Student: The target is ferrous iron transport protein A from Pseudomonadota: MKTTLKEFAVGDNGRVLGFQGGGGTYRRKLLSMGITPGVALEVVRVAPLGDPVEIRVRGTSVSLRRDEAAVLEVERI

The starting design is an 87-residue minibinder: DFILRGLHIMYKIFKKGKEKLVKKLAIKLVKKYKKKNPGATAPEVLSAFASARKKFLKQNPGEDPKITQSFEEVVMVTAYNYLQENQ

The two are predicted to dock like this:
Amino acid sequence: MKTTLKEFAVGDNGRVLGFQGGGGTYRRKLLSMGITPGVALEVVRVAPLGDPVEIRVRGTSVSLRRDEAAVLEVERI
Amino acid sequence: DFILRGLHIMYKIFKKGKEKLVKKLAIKLVKKYKKKNPGATAPEVLSAFASARKKFLKQNPGEDPKITQSFEEVVMVTAYNYLQENQ
Repeated sequence: MKTTLKEFAVGDNGRVLGFQGGGGTYRRKLLSMGITPGVALEVVRVAPLGDPVEIRVRGTSVSLRRDEAAVLEVERI
Repeated sequence: DFILRGLHIMYKIFKKGKEKLVKKLAIKLVKKYKKKNPGATAPEVLSAFASARKKFLKQNPGEDPKITQSFEEVVMVTAYNYLQENQ
């Protein structure tokens, strides 16, 4: 089921499906960080206001701002 | 790992300001990977590039992160766009 990281809690696992609306300039940054279609991710921390969200991808922690995280299309796994 | 070797070569070219050549070389690496791996999906190709990128960064710890970030963006976006347009 396609969703966004807004629905994820700490400890939830997902897989990136793609970029919502093509992602614009945020797509470039996400790709440069190794966040590519098909990659597994885990939510490891969510700041009190939901920004930033820290995820683990390819064994590395990556911090995403709300507007960056909103671009990711994900599914729960 | 030919992608990793390709990244080192492309990085030197990138630092000389020859971004158009870097893009051409990135596309050649995608084509070479798909030739060696005929059933590879776009996610698999991008995963191979992302893995090589991680190794590249570890091998160049003294490089300016703004420059390496800009280089990685050019390579990854070029690979992504090519794969979207050609599959």

How does it sit on the target?

Tutor: The structures here are modelled and every binding effect is a prediction, not a measurement. The binder uses two helices. On helix 3, P43 and L46 lie against the target's T36 and P37 loop, A50 touches target R58, and R53 and K54 hydrogen-bond to the backbone of target S32 and R58, respectively. On helix 4, Q69 hydrogen-bonds to target S32, E73 and V77 rest on target R28, M76 meets target L31, and Y80 covers target F19, R27 and L31.

Student: Would swapping the starting design for the S47→T mutant be an improvement?

Tutor: No, a predicted setback. Binder S47, on helix 3, only grazes target R58, and the mutant has no reliable pose. Threonine's branched side chain may suit the helix less well, but that faint contact explains little.

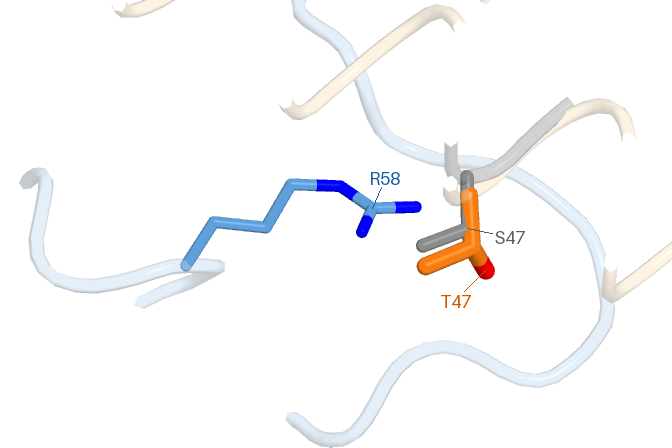
S47→T beside target R58, with the old side chain in gray, the new one in orange and target residues in blue. Dashes in these pictures mark polar contacts in a single prediction; the text counts only contacts that most of the models share.

Student: Is S51→E likely to strengthen binding?

Tutor: Yes, it is predicted to. Serine at this helix 3 position hardly reaches target R58, whereas the longer, negatively charged glutamate forms a salt bridge with it, the likely source of the gain. Binder K54 also settles against that arginine. This becomes the best design so far.

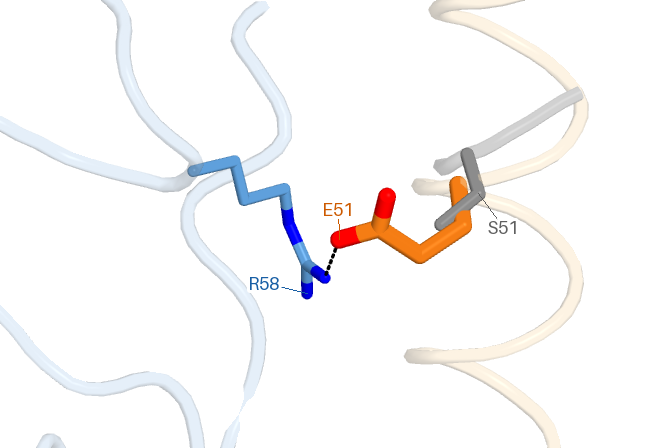
S51→E with target R58.

Student: Should we expect the target to be bound less tightly after Y80→H?

Tutor: Yes, far less tightly in the prediction. Binder Y80, on helix 4, spans target F19, R27, L31 and P37, and with histidine no dependable pose emerges. A smaller, more polar ring probably covers this largely hydrophobic patch poorly.

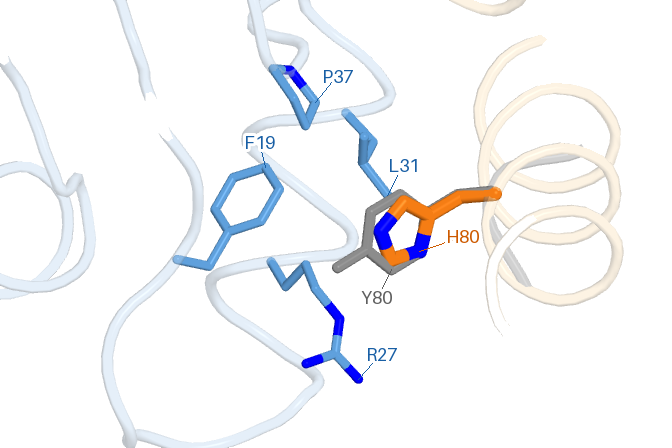
Y80→H laid onto the earlier design's pose, with target F19, R27, L31 and P37.

Student: Give me a call on E73→D: keep, cut, or indifferent?

Tutor: Cut; predicted binding worsens greatly. In the best design so far, E73 on helix 4 lies against target R28 and S32 and forms a salt bridge with R28. The mutant cannot be placed with confidence. Aspartate keeps the charge but is one carbon shorter, which suggests that reach matters.

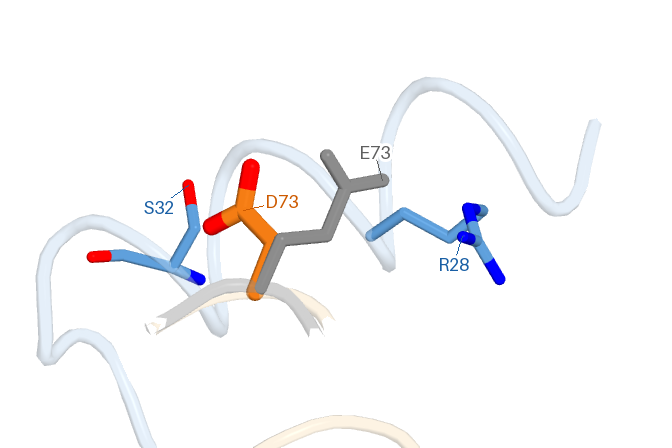
E73→D laid onto the earlier design's pose, with target R28 and S32.

Student: Rate E73→Q as positive, negative, or null for predicted affinity.

Tutor: Strongly negative, most likely. Glutamine has the length to reach target R28 and S32 but no charge for a salt bridge, and the pose is again uncertain. Together, the two mutants suggest that this position needs both length and charge.

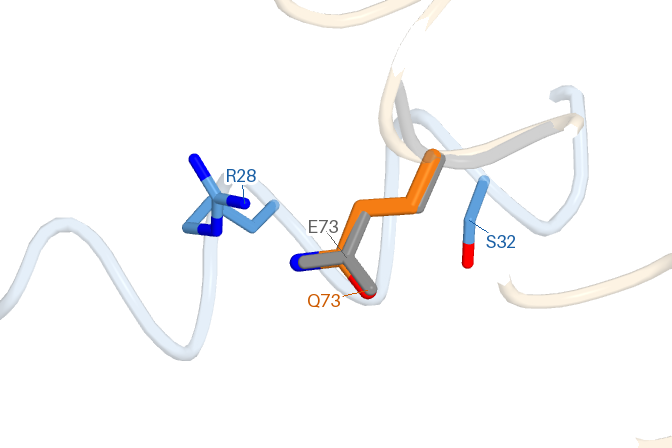
E73→Q laid onto the earlier design's pose, with target R28 and S32.

Student: Would the L46→T mutant improve on the best design so far?

Tutor: No, it is a large predicted setback. Binder L46, on helix 3, nestles against target T36 and P37, while the mutant finds no convincing placement. Threonine is shorter and more polar, so it probably cannot replace leucine's hydrophobic contact with that loop.

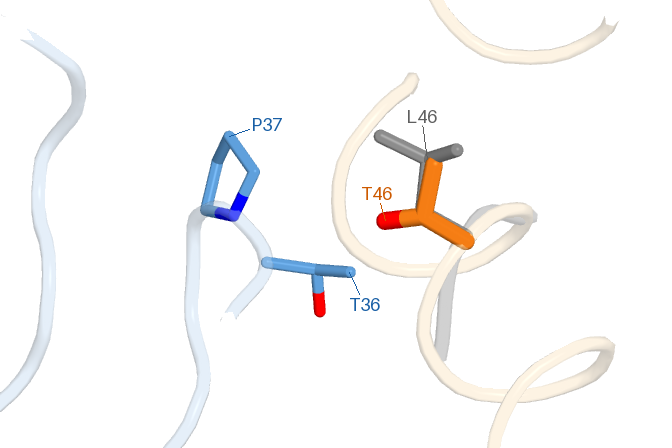
L46→T laid onto the earlier design's pose, with target T36 and P37.

Student: Is E72→F expected to strengthen binding?

Tutor: Yes, by a wide margin in the prediction. Binder E72, on helix 4, only brushes target S32, whereas phenylalanine lies against it. Helix 3 gains too: A50 meets target G34, and R53 adds contact with target S32 and a hydrogen bond to the backbone of target M33. The ring may fill a gap and help seat both helices. F72 joins E51 in the best design so far.

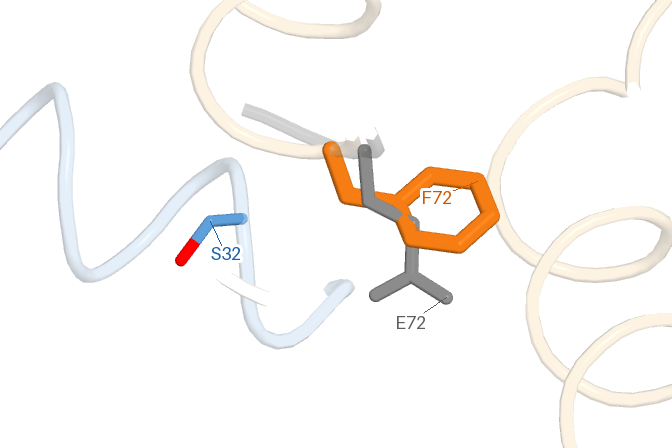
E72→F with target S32.

Student: Will the modelled hold on the target loosen after A79→V?

Tutor: No, it is predicted to be about equally tight. Neither alanine nor valine at this helix 4 position makes lasting contact with the target, which may be why the added bulk matters little. A79 stays.

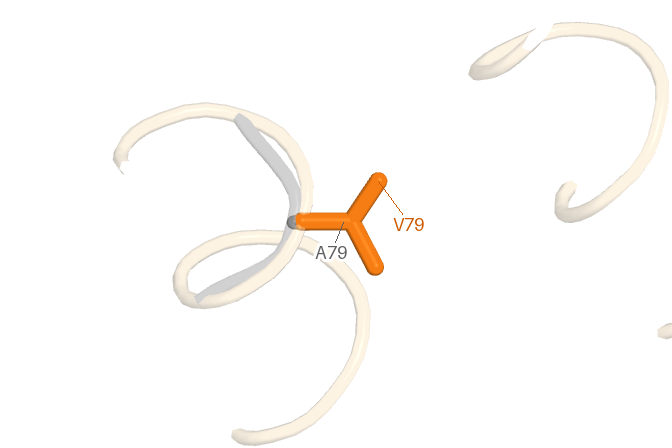
A79→V, with no target residue close enough to be drawn.

Student: Keep, cut, or indifferent on F72→Y?

Tutor: Cut; computed binding is far worse. Tyrosine still touches target S32, but binder A50 loses target G34, and binder R53 loses its hydrogen bond to the backbone of target M33. The only addition is a hydroxyl, so its bulk or polarity may shift how the binder sits.

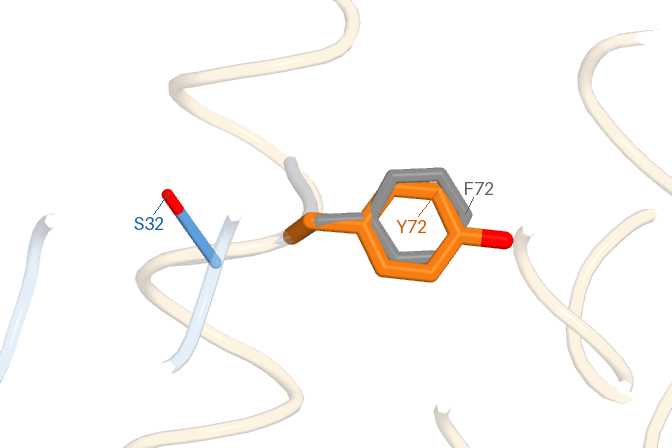
F72→Y with target S32.

Student: How does A50→T rate for predicted affinity: positive, negative, or null?

Tutor: Most likely very negative. Binder A50 fits against target G34 and R58. Threonine keeps only the G34 contact, and the bond from binder R53 to the backbone of target M33 disappears. There seems to be little room for a branched side chain so near these loops.

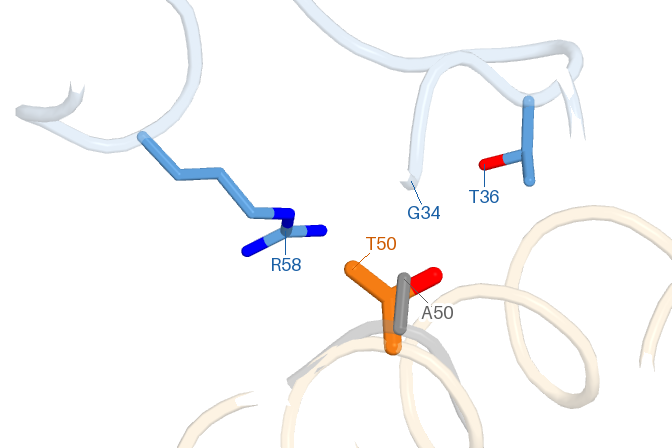
A50→T with target G34, T36 and R58.

Student: Would trading the best design so far for A50→E/E73→Y/M76→W help?

Tutor: No, the prediction is a major setback. Beforehand, binder A50 touches target G34 and R58, E73 touches target R28 and S32, and M76 touches target L31. Afterward, there is no trustworthy pose. All three side chains grow, so crowding is plausible, but no single substitution can be blamed.

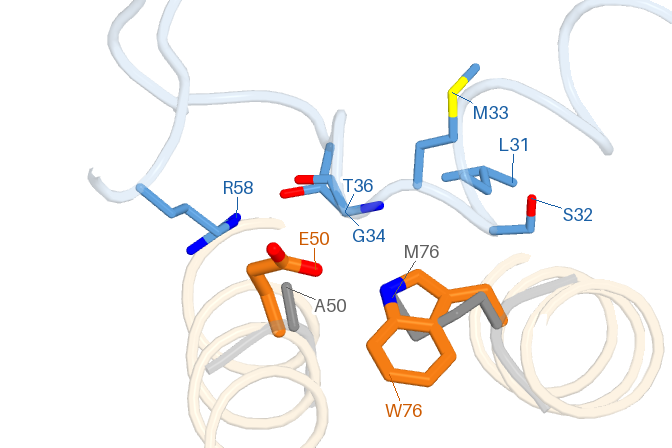
A50→E/M76→W from the triple mutant, laid onto the earlier design's pose, with target residues including L31, G34 and R58.

Student: Is stronger binding likely with E73→P?

Tutor: No, it is predicted to be much weaker. Proline still contacts target R28 and S32, as glutamate does, though glutamate's salt bridge is not evident in the best design so far. The losses lie elsewhere: binder F72 leaves target S32, A50 leaves target G34, and R53 loses its bond to target M33. Proline lacks a backbone hydrogen-bond donor and may distort helix 4, besides removing the charge.

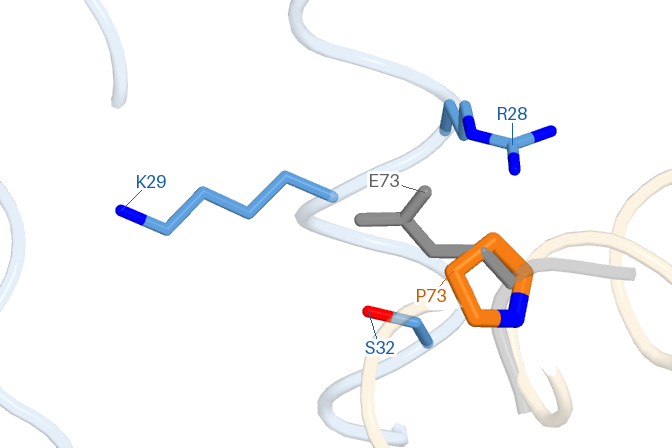
E73→P with target R28, K29 and S32.

Student: Is the target expected to be held less tightly after M76→S/V77→Y/Y80→R?

Tutor: Yes, much less tightly, as modelled. On helix 4, M76 rests on target L31, V77 on target R28, and Y80 on target F19, R27 and L31. The mutant has no well-defined pose. Losing hydrophobic cover and bringing a positive charge near target R27 could both hurt, but the three effects cannot be separated.

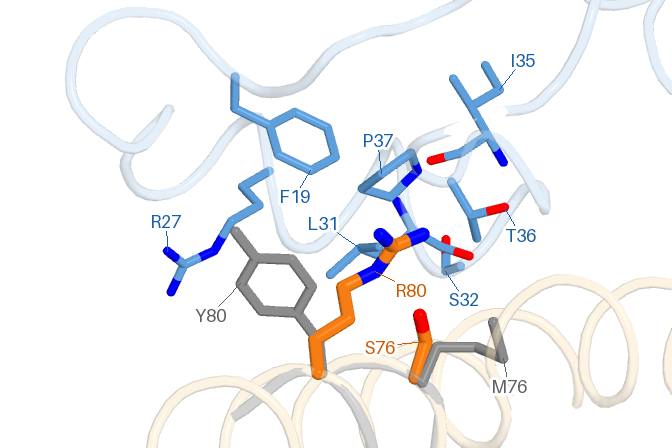
M76→S/Y80→R from the triple mutant, laid onto the earlier design's pose, with target residues including F19, R27 and L31.

Student: What is your call on R53→F: keep, cut, or indifferent?

Tutor: Cut; expected binding falls sharply. Binder R53, on helix 3, lies along target S32 and M33 and hydrogen-bonds to the backbone of both. Phenylalanine's side chain cannot donate those bonds, which may explain why the mutant's placement is uncertain.

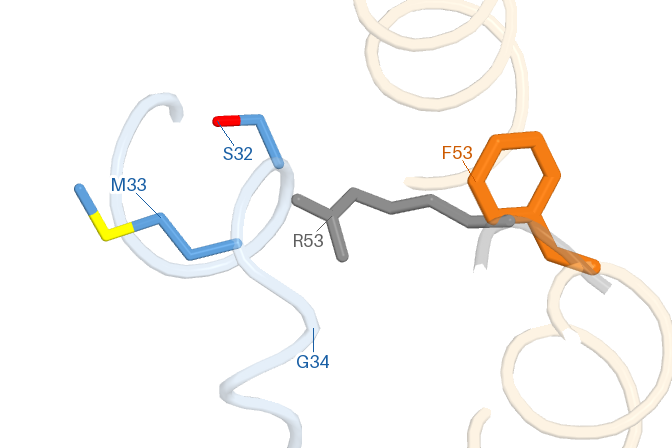
R53→F with target S32, M33 and G34.

Student: Rate P43→A/K54→L/V77→E as positive, negative, or null for predicted affinity.

Tutor: Positive, most likely. On helix 4, V77 simply rests on target R28, while E77 keeps that contact and forms salt bridges with target R27 and R28. Binder N81 also gains a hydrogen bond to R27. On helix 3, A43 touches target P37 as proline does, and L54 stays against target R58 without lysine's hydrogen bond to its backbone. Binder A50 loses target G34, and R53 loses its bond to target M33.

The salt bridges may outweigh those losses, but no mutant isolates them, so the credit belongs to the set. All three enter the best design so far.

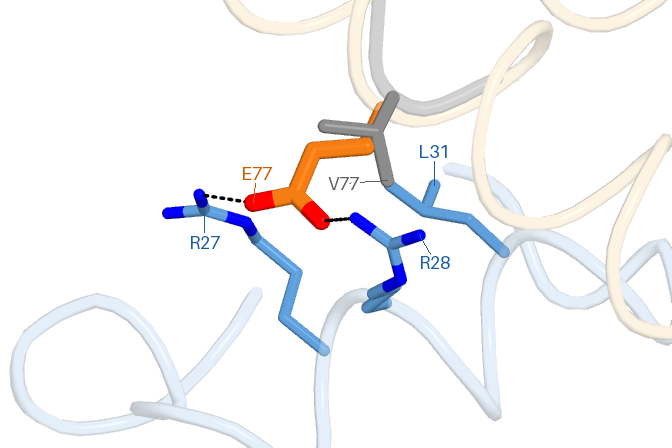
V77→E from the triple mutant, with target R27, R28 and L31.

Student: Would switching to the S47→P mutant be an improvement?

Tutor: No, it is predicted to be a step back. In the best design so far, S47 hydrogen-bonds to target R58. Proline bonds to R58 through its backbone and touches target G38 and V39. Binder A50 regains target G34 but loses R58, binder R53 regains its bond to target M33, and binder A43 leaves target P37. Proline may bend helix 3, though these mixed changes do not clearly explain the result. S47 stays.

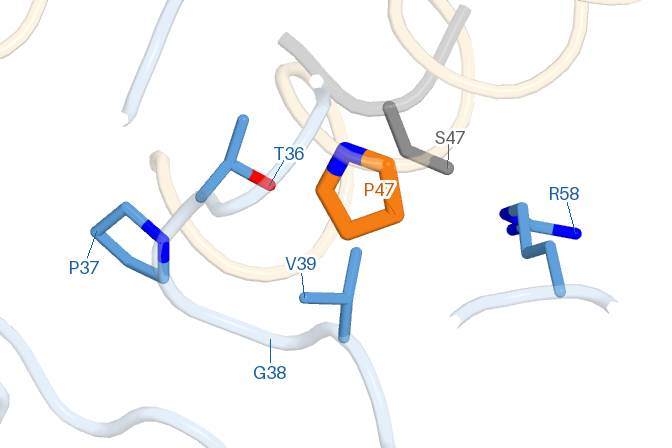
S47→P with target P37, G38, V39 and R58.

Student: Which design ranks best overall?

Tutor: The one carrying P43→A/S51→E/K54→L/E72→F/V77→E. It has a confidently modelled interface and is predicted to bind far better than the start. Its sequence is: DFILRGLHIMYKIFKKGKEKLVKKLAIKLVKKYKKKNPGATAAEVLSAFAEARLKFLKQNPGEDPKITQSFFEVVMETAYNYLQENQ

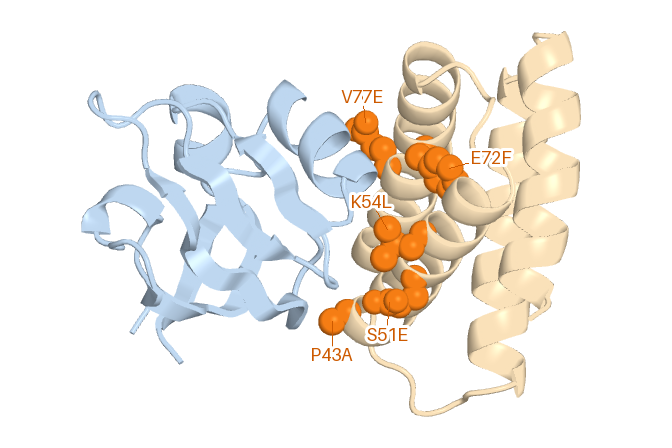
The whole final complex, with the target in pale blue, the binder in pale orange and side chains that differ from the start as orange spheres.

Student: What does this target want from a binder?

Tutor: The predictions favor glutamates facing its arginines: binder E51 at target R58, E73 at target R28 and, as part of a combined change, E77 at target R27 and R28. They favor hydrophobic cover, with L46 on target T36 and P37, F72 on target S32, and Y80 across target F19, R27 and L31. Binder M76 also covers L31, though it is never varied alone. They also favor small residues at binder positions 47 and 50, and R53 to hydrogen-bond to the target's backbone.

They disfavor shortening or neutralizing E73, smaller polar replacements for L46 or Y80, a hydroxyl on F72, phenylalanine at 53, threonine at 47 or 50, and proline at helical positions 47 or 73.